Side-chain substitutions in a minibinder against lichenan-specific phosphotransferase enzyme IIA

The target is the lichenan-specific phosphotransferase enzyme IIA component from the Terrabacteria group.

Target sequence: MAEEESMELISFGIVASAGQARSLAMEAIAQAREGDIEGARKTLEESREVGLQAHDEQTKLLSREASGDHVPVDVLLVHAQDHLMTSMLCQDLAEEIIALHERIAAK

Starting binder sequence: PFTEEDAERLEDYARRGFNPLINLWERIGEERPEDRELAEDDVAILKGKIEFFHRDIRILLANQ

Here is the predicted structure of the unmutated complex.
Amino acid sequence: MAEEESMELISFGIVASAGQARSLAMEAIAQAREGDIEGARKTLEESREVGLQAHDEQTKLLSREASGDHVPVDVLLVHAQDHLMTSMLCQDLAEEIIALHERIAAK
Amino acid sequence: PFTEEDAERLEDYARRGFNPLINLWERIGEERPEDRELAEDDVAILKGKIEFFHRDIRILLANQ
């Protein structure tokens, strides 16, 4: 158990940042669907920036494990990893979908 | 141009990305009754993401 921060707080931090990043990626798609490609790309960049916070928290966990400070796994941490992984997937899909909206609008 | 085959590829990509997590949570909910509510919530969210992407993909195909 980490002295500085409980696993619950770490997991909630990942969920919050990854969830926000995922929501922004979905919002970017909605913007592109309505024709605002420039706004969509700015929102997706914002998504990527927020997602870095979740990735940083994940990196702290990996560093703790590597230094011999075992990180216990529970369902809340699995939930946090779910949010992290799906946020990145949503971002990748959003990038592809925004590019398609741009291509179709440019004909 | 964006084709039906392109749409099907993107729809499949979304399913292949989200389905493993859906399957994981379904198993967690079945094996761990104390976690069933969280698991059901995550399954619903993940399925909603698939539906969201599929809908937008079909709008793209229809609008070209």
């Amino acid at each position: 158990m980490a002295e500085e921060e409980s696993m619950e707080l770490i997991s909630f931090g990942i969920v919050a940042s990854a969830g926000q990043a995922r929501s922004l990626a979905m919002e970017a798609i909605a913007q592109a669907r309505e024709g605002d490609i420039e706004g969509a790309r700015k929102t997706l960049e914002e998504s990527r920036e927020v997602g870095l916070q979740a990735h940083d928290e994940q990196t702290k966990l990996l560093s703790r494990e590597a230094s011999g400070d075992h990180v216990p796994v529970d369902v809340l941490l699995v939930h946090a990893q779910d949010h992290l992984m799906t946020s990145m997937l949503c971002q990748d899909l959003a990038e592809e979908i925004i590019a398609l909206h741009e291509r179709i609008a440019a004909k | 141009p964006f084709t039906e085959e392109d749409a099907e590829r993107l729809e499949d990509y979304a399913r292949r990305g989200f389905n493993p997590l859906i399957n994981l949570w379904e198993r967690i909910g079945e094996e761990r009754p104390e976690d069933r509510e969280l698991a059901e919530d995550d399954v619903a969210i993940l399925k909603g993401k698939i539906e969201f992407f599929h809908r937008d993909i079909r709008i793209l195909l229809a609008n070209q």

All structures and effects described here are computed predictions rather than measurements, and real binding may differ.

The first step is I45E, in the binder's second helix, where Ile45 only grazes the target's Arg22. Predicted affinity rises, and the substitution is kept. Glu45 forms a salt bridge with Arg22, and the binder's Lys49 gains contact with the target's Cys90. The likely benefit is that a hydrophobic side chain with little to do gives way to one that complements a nearby positive charge.

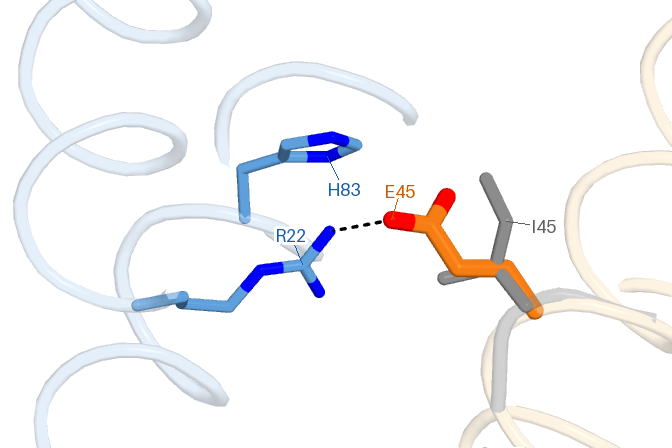
I45E, with the old side chain in gray, the new one in orange, and the target's Arg22 and His83 in blue. Throughout, dashed lines are the polar contacts of just the one model drawn; the text follows the consensus of the predictions, so the two can differ.

The next step pairs I28K with L60D. Ile28, in the binder's first helix, brushes the target's Val78, while Leu60, in the second, rests against the target's Leu100, His101 and Ile104. Predicted affinity falls sharply, and neither substitution is retained. The complex cannot be modelled with confidence, so there are no new contacts to interpret. A charged aspartate plausibly suits that largely hydrophobic patch poorly, but Lys28 may share the blame.

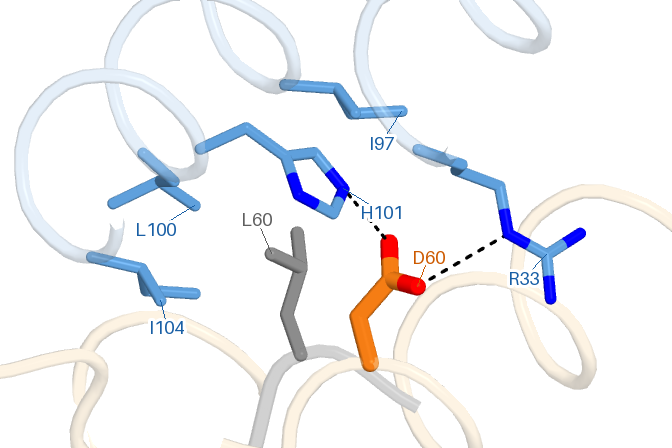
L60D, shown with the target's Arg33, Ile97, Leu100, His101 and Ile104.

K49E reverses a charge in the binder's second helix. Lys49 lies against the target's Arg22, Met26 and Cys90, with its positive charge close to that of the arginine. Predicted affinity is essentially unchanged, so Lys49 stays. Glu49 does form a salt bridge with Arg22, but it lacks the lysine's packing, and the two effects may cancel.

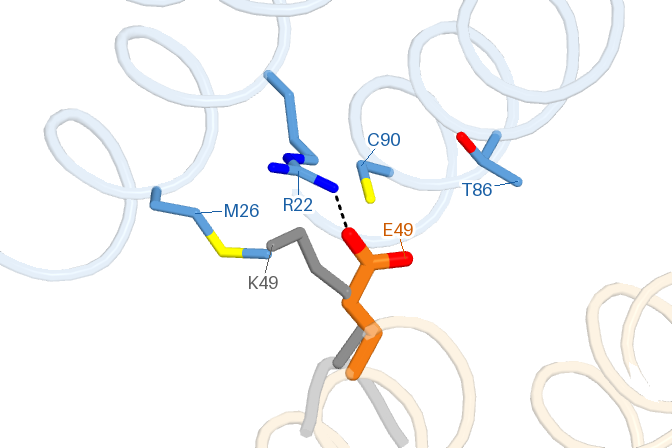
K49E beside the target's Arg22, Met26, Thr86 and Cys90.

In the binder's first helix, L21E replaces a leucine that touches the target's Asp82. Predicted affinity decreases, and the leucine is kept. Glu21 brings its negative charge close to that of Asp82, so the substitution probably turns a neutral contact into a repulsive one.

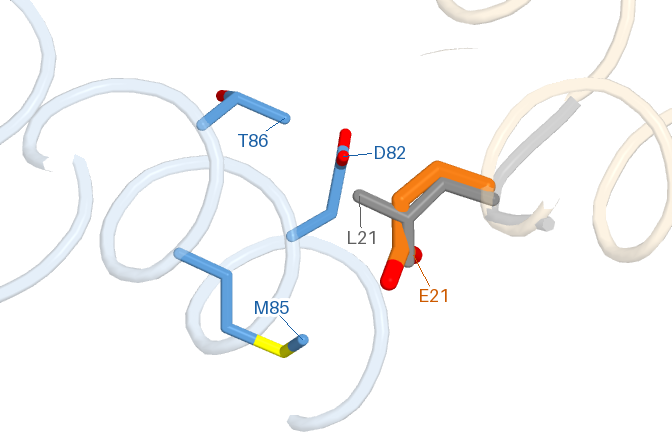
L21E and the target residues Asp82, Met85 and Thr86.

F53Y and L60F are made together in the binder's second helix. Phe53 sits among the target's Met26, Ile29, Cys90, Leu93 and Ile97, and Leu60 meets the target's Leu100, His101 and Ile104. The result is a large decrease in predicted affinity, and the pair is dropped. No reliable arrangement of the complex emerges. Tyrosine adds a hydroxyl that is costly to bury without a partner, and phenylalanine is bulkier than leucine, so either could spoil a close fit.

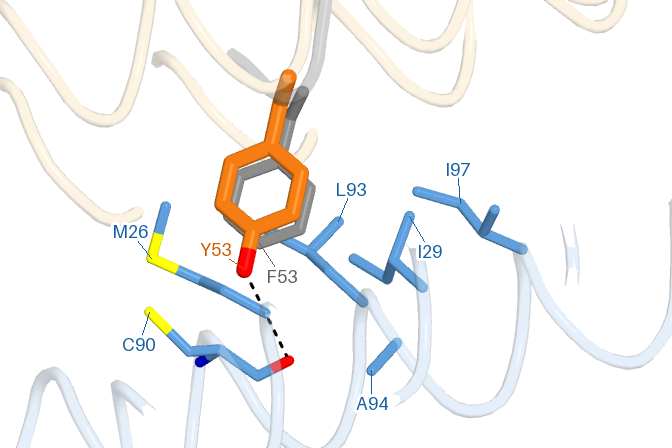
F53Y among the target's Met26, Ile29, Cys90, Leu93, Ala94 and Ile97.

D56E lengthens an acidic side chain in the same helix by one carbon. The binder's Asp56 makes a salt bridge with the target's Arg33 and a hydrogen bond with its His101. Predicted affinity increases greatly, and D56E joins I45E in the best design so far. Glu56 keeps the salt bridge and trades the hydrogen bond for contact with the target's Ile29. Nearby, the binder's Ile59 now meets Arg33, its Leu60 exchanges the target's Ile104 for Ile97, and its Phe53 leaves the target's Met26. The extra reach may let the charges pair while the helix settles more comfortably, and glutamate also generally favors helices more than aspartate does.

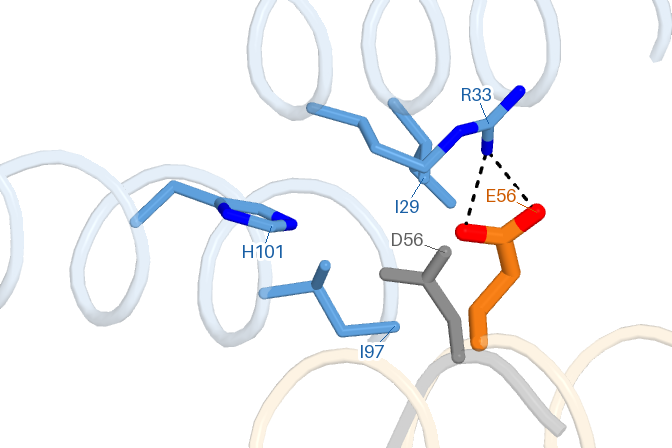
D56E with the target's Ile29, Arg33, Ile97 and His101.

The following step combines L46D and E56W, both in the binder's second helix. Leu46 has only light contact with the target's Asp82 and Thr86, whereas Glu56 engages the target's Ile29 and Arg33. Predicted affinity falls steeply, and both substitutions are discarded. Trp56 lies against the target's Ile29, Arg33 and Ile97 but cannot form a salt bridge, and Asp46 puts a negative charge near Asp82. The lost attraction and the added repulsion are both plausible causes, and this step cannot separate them.

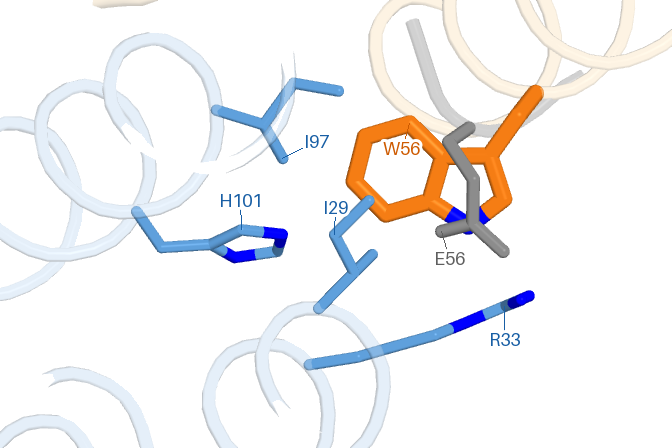
E56W alongside the target's Ile29, Arg33, Ile97 and His101.

D35W alters the loop between the binder's helices, where Asp35 touches the target's Val75. With tryptophan there, predicted affinity decreases, so Asp35 remains. Trp35 reaches both Val75 and Leu76 of the target, but the binder's Leu38 loses its own contact with Val75. The large ring may displace a useful neighbor, or the loop may hold its shape better with aspartate.

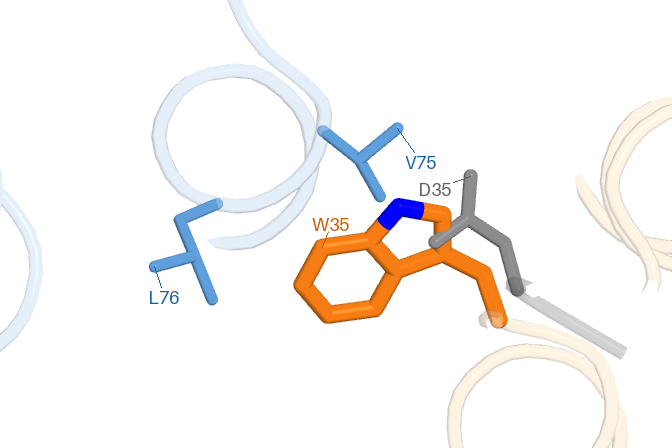
D35W next to the target's Val75 and Leu76.

F18K puts a lysine in the binder's first helix, where Phe18 leans on the target's Thr86 and Leu89. A large fall in predicted affinity follows, and Phe18 is retained. Lys18 still touches Leu89 but no longer Thr86. Contacts appear elsewhere, including a hydrogen bond from the binder's Tyr13 to the target's Asp92, yet they apparently cannot make up for placing a charge on a mostly nonpolar surface.

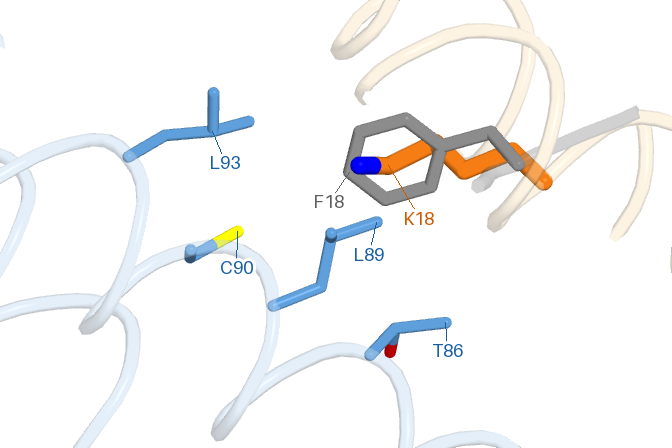
F18K, shown with the target's Thr86, Leu89, Cys90 and Leu93.

K49R exchanges one positive side chain for another. In the best design so far, the binder's Lys49 contacts the target's Met26 and sits near its Arg22. Predicted affinity holds about level, and the substitution is not adopted. Arg49 rests against both target residues, but the like charges remain close, which may limit the value of the added contact.

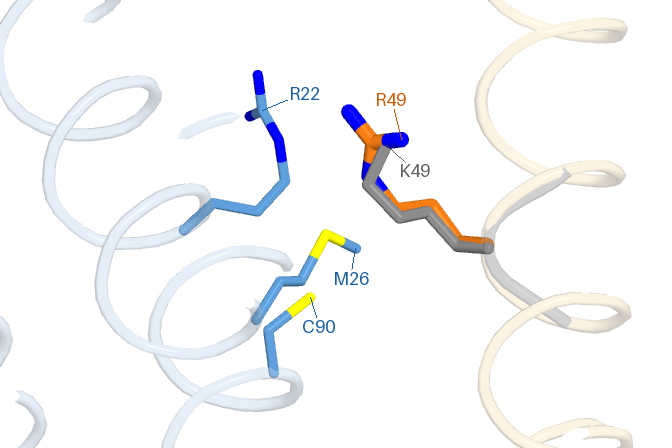
K49R beside the target's Arg22, Met26 and Cys90.

L60Y is a single substitution at the binder's Leu60, which now nestles against the target's Ile97, Leu100 and His101. Predicted affinity decreases sharply, leaving the best design so far as it is. Tyr60 hydrogen-bonds to the backbone of Leu100 and touches that residue and the target's Ile104, but gives up Ile97 and His101. The binder's Ile59 and Leu38 also lose contact with the target's Arg33 and Val75, respectively. The ring is probably too large for this site and may shift the whole helix.

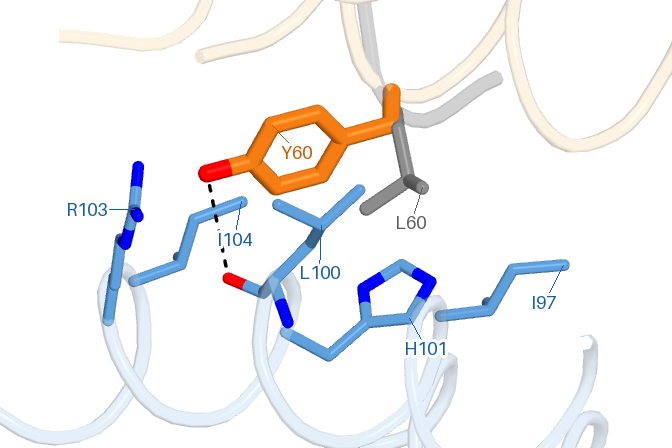
L60Y with the target's Ile97, Leu100, His101, Arg103 and Ile104.

F18I and L21H change neighboring turns of the binder's first helix. Phe18 contacts the target's Thr86 and Leu89, while Leu21 now only skims the target's Asp82, Met85 and Thr86. Predicted affinity scarcely moves, and the pair is not carried forward. Ile18 keeps Leu89 but loses Thr86. His21 hydrogen-bonds to Asp82 and fits closely against it, Met85 and Thr86. A gain from histidine could be offsetting a loss from isoleucine, or both could be nearly neutral.

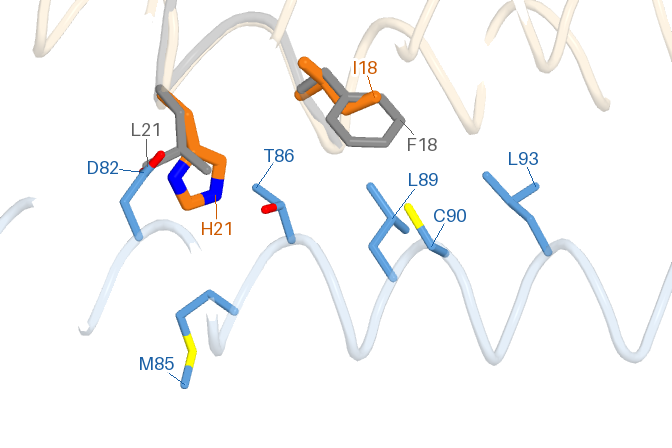
L21H and F18I with the target's Asp82, Met85, Thr86, Leu89, Cys90 and Leu93.

Toward the binder's C terminus, L60M is combined with Q64N. Leu60 lies against the target's Ile97, Leu100 and His101, and the terminal Gln64 makes glancing contact with the target's Ile104 and Lys107. Predicted affinity falls, so both are set aside. Met60 keeps the leucine's partners and adds Ile104, and Asn64 makes a backbone hydrogen bond with Lys107, although the binder's Ile59 parts from the target's Arg33. These contacts do not readily explain the decrease.

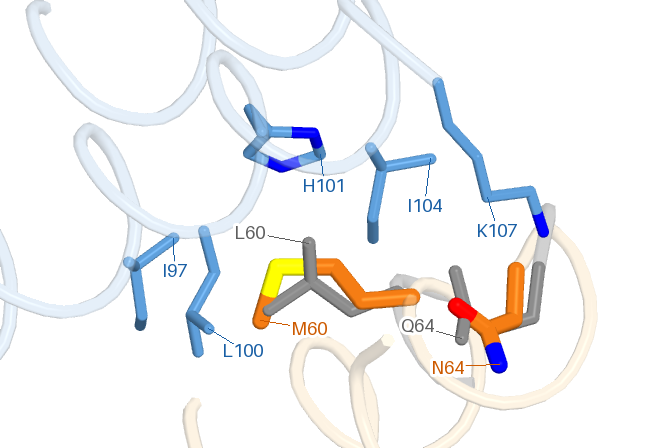
L60M and Q64N near the target's Ile97, Leu100, His101, Ile104 and Lys107.

L10I swaps a leucine for its isomer in the binder's first helix, where Leu10 is just within reach of the target's Leu93 and Leu100. There is no appreciable change in predicted affinity, and Leu10 stays. Ile10 touches the target's Glu96, and the binder's Tyr13 engages the target's Asp92, while the binder's Leu38 and Phe53 lose some packing. The interface seems to be rearranged without a net gain.

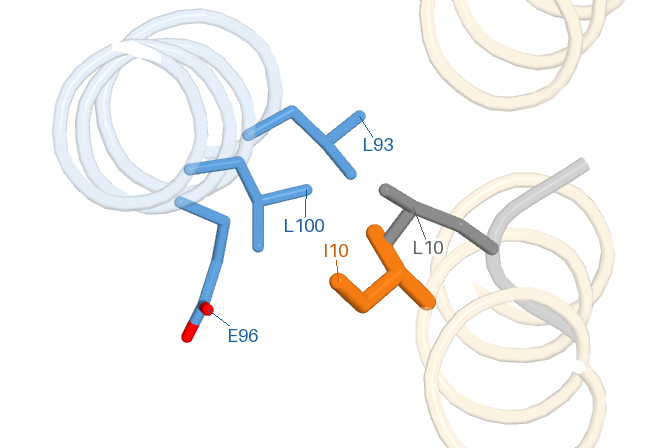
L10I and the target residues Leu93, Glu96 and Leu100.

F18R replaces the binder's Phe18, still resting on the target's Thr86 and Leu89, with arginine. Predicted affinity falls a long way, and the substitution is rejected. Arg18 finds no consistent partner on the target. Together with the results for lysine and isoleucine, this suggests that the position needs a hydrophobic side chain, though perhaps not an aromatic one.

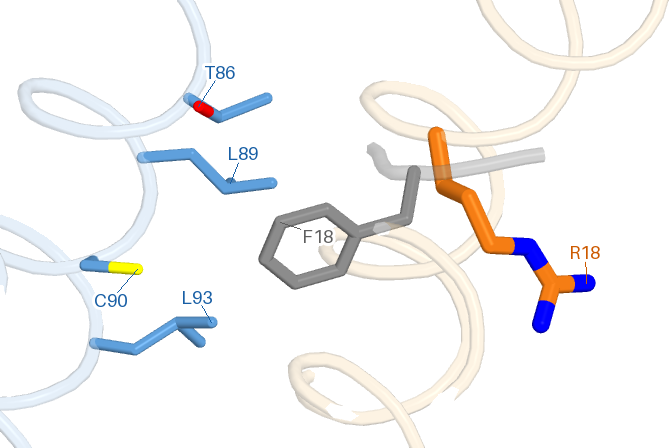
F18R alongside the target's Thr86, Leu89, Cys90 and Leu93.

K49L and L60V come together in the binder's second helix. Lys49 touches the target's Met26 near the like-charged Arg22, and Leu60 contacts the target's Ile97, Leu100 and His101. Predicted affinity increases, and both substitutions are kept. Leu49 lies against Arg22 and the target's Cys90, while Val60 retains Leu100 and His101. The binder's Ile57 takes up contact with Ile97, and its Leu10 and Phe18 close in on the target's Leu93. Leucine may remove a repulsion while still packing well, and the smaller valine may let the helices sit closer, but neither is tested alone.

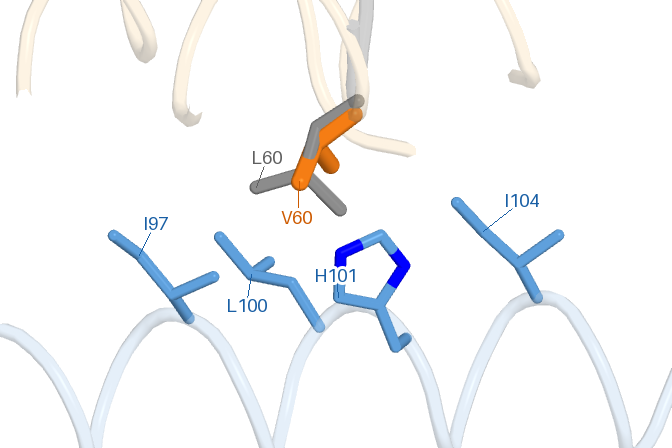
L60V with the target's Ile97, Leu100, His101 and Ile104.

The best design overall carries I45E, K49L, D56E and L60V. Its predicted affinity is far higher than that of the starting binder, and its interface is modelled with confidence.

Final binder sequence: PFTEEDAERLEDYARRGFNPLINLWERIGEERPEDRELAEDDVAELKGLIEFFHREIRIVLANQ

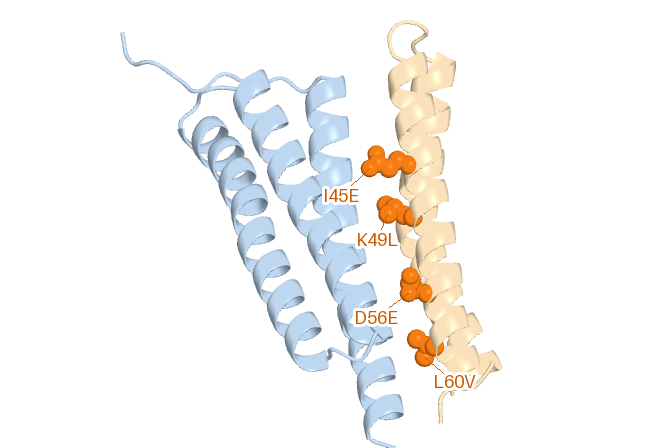
The whole final complex, with the target in pale blue, the binder in pale orange, and the side chains that differ from the start as orange spheres.

Against this target, the predictions favor a hydrophobic center flanked by acidic side chains that reach the target's arginines. The binder's Tyr13, Phe18, Phe52 and Phe53 cover the surface formed by the target's Met26, Ile29, Thr86, Leu89, Cys90, Leu93 and Ile97. Glutamates at binder positions 45 and 56 pair with the target's Arg22 and Arg33, and at 56 glutamate is strongly preferred to aspartate. Leucine at 49 and valine at 60 are favored as a pair. At the loop end, the binder's Trp25, Leu38 and Asp42 meet the region around the target's Val75 and His79, although no step tests them.

The predictions argue against a positive charge at binder position 18, tryptophan at 35, a bulky ring at 60, and an added negative charge near the target's Asp82, as at binder position 21. Aspartate at 46 or 60, methionine at 60, tyrosine at 53 and tryptophan at 56 are also suspect, but each appears only alongside another substitution. Additional contacts do not by themselves raise predicted affinity, which seems to depend more on matching each side chain's size and charge to its site.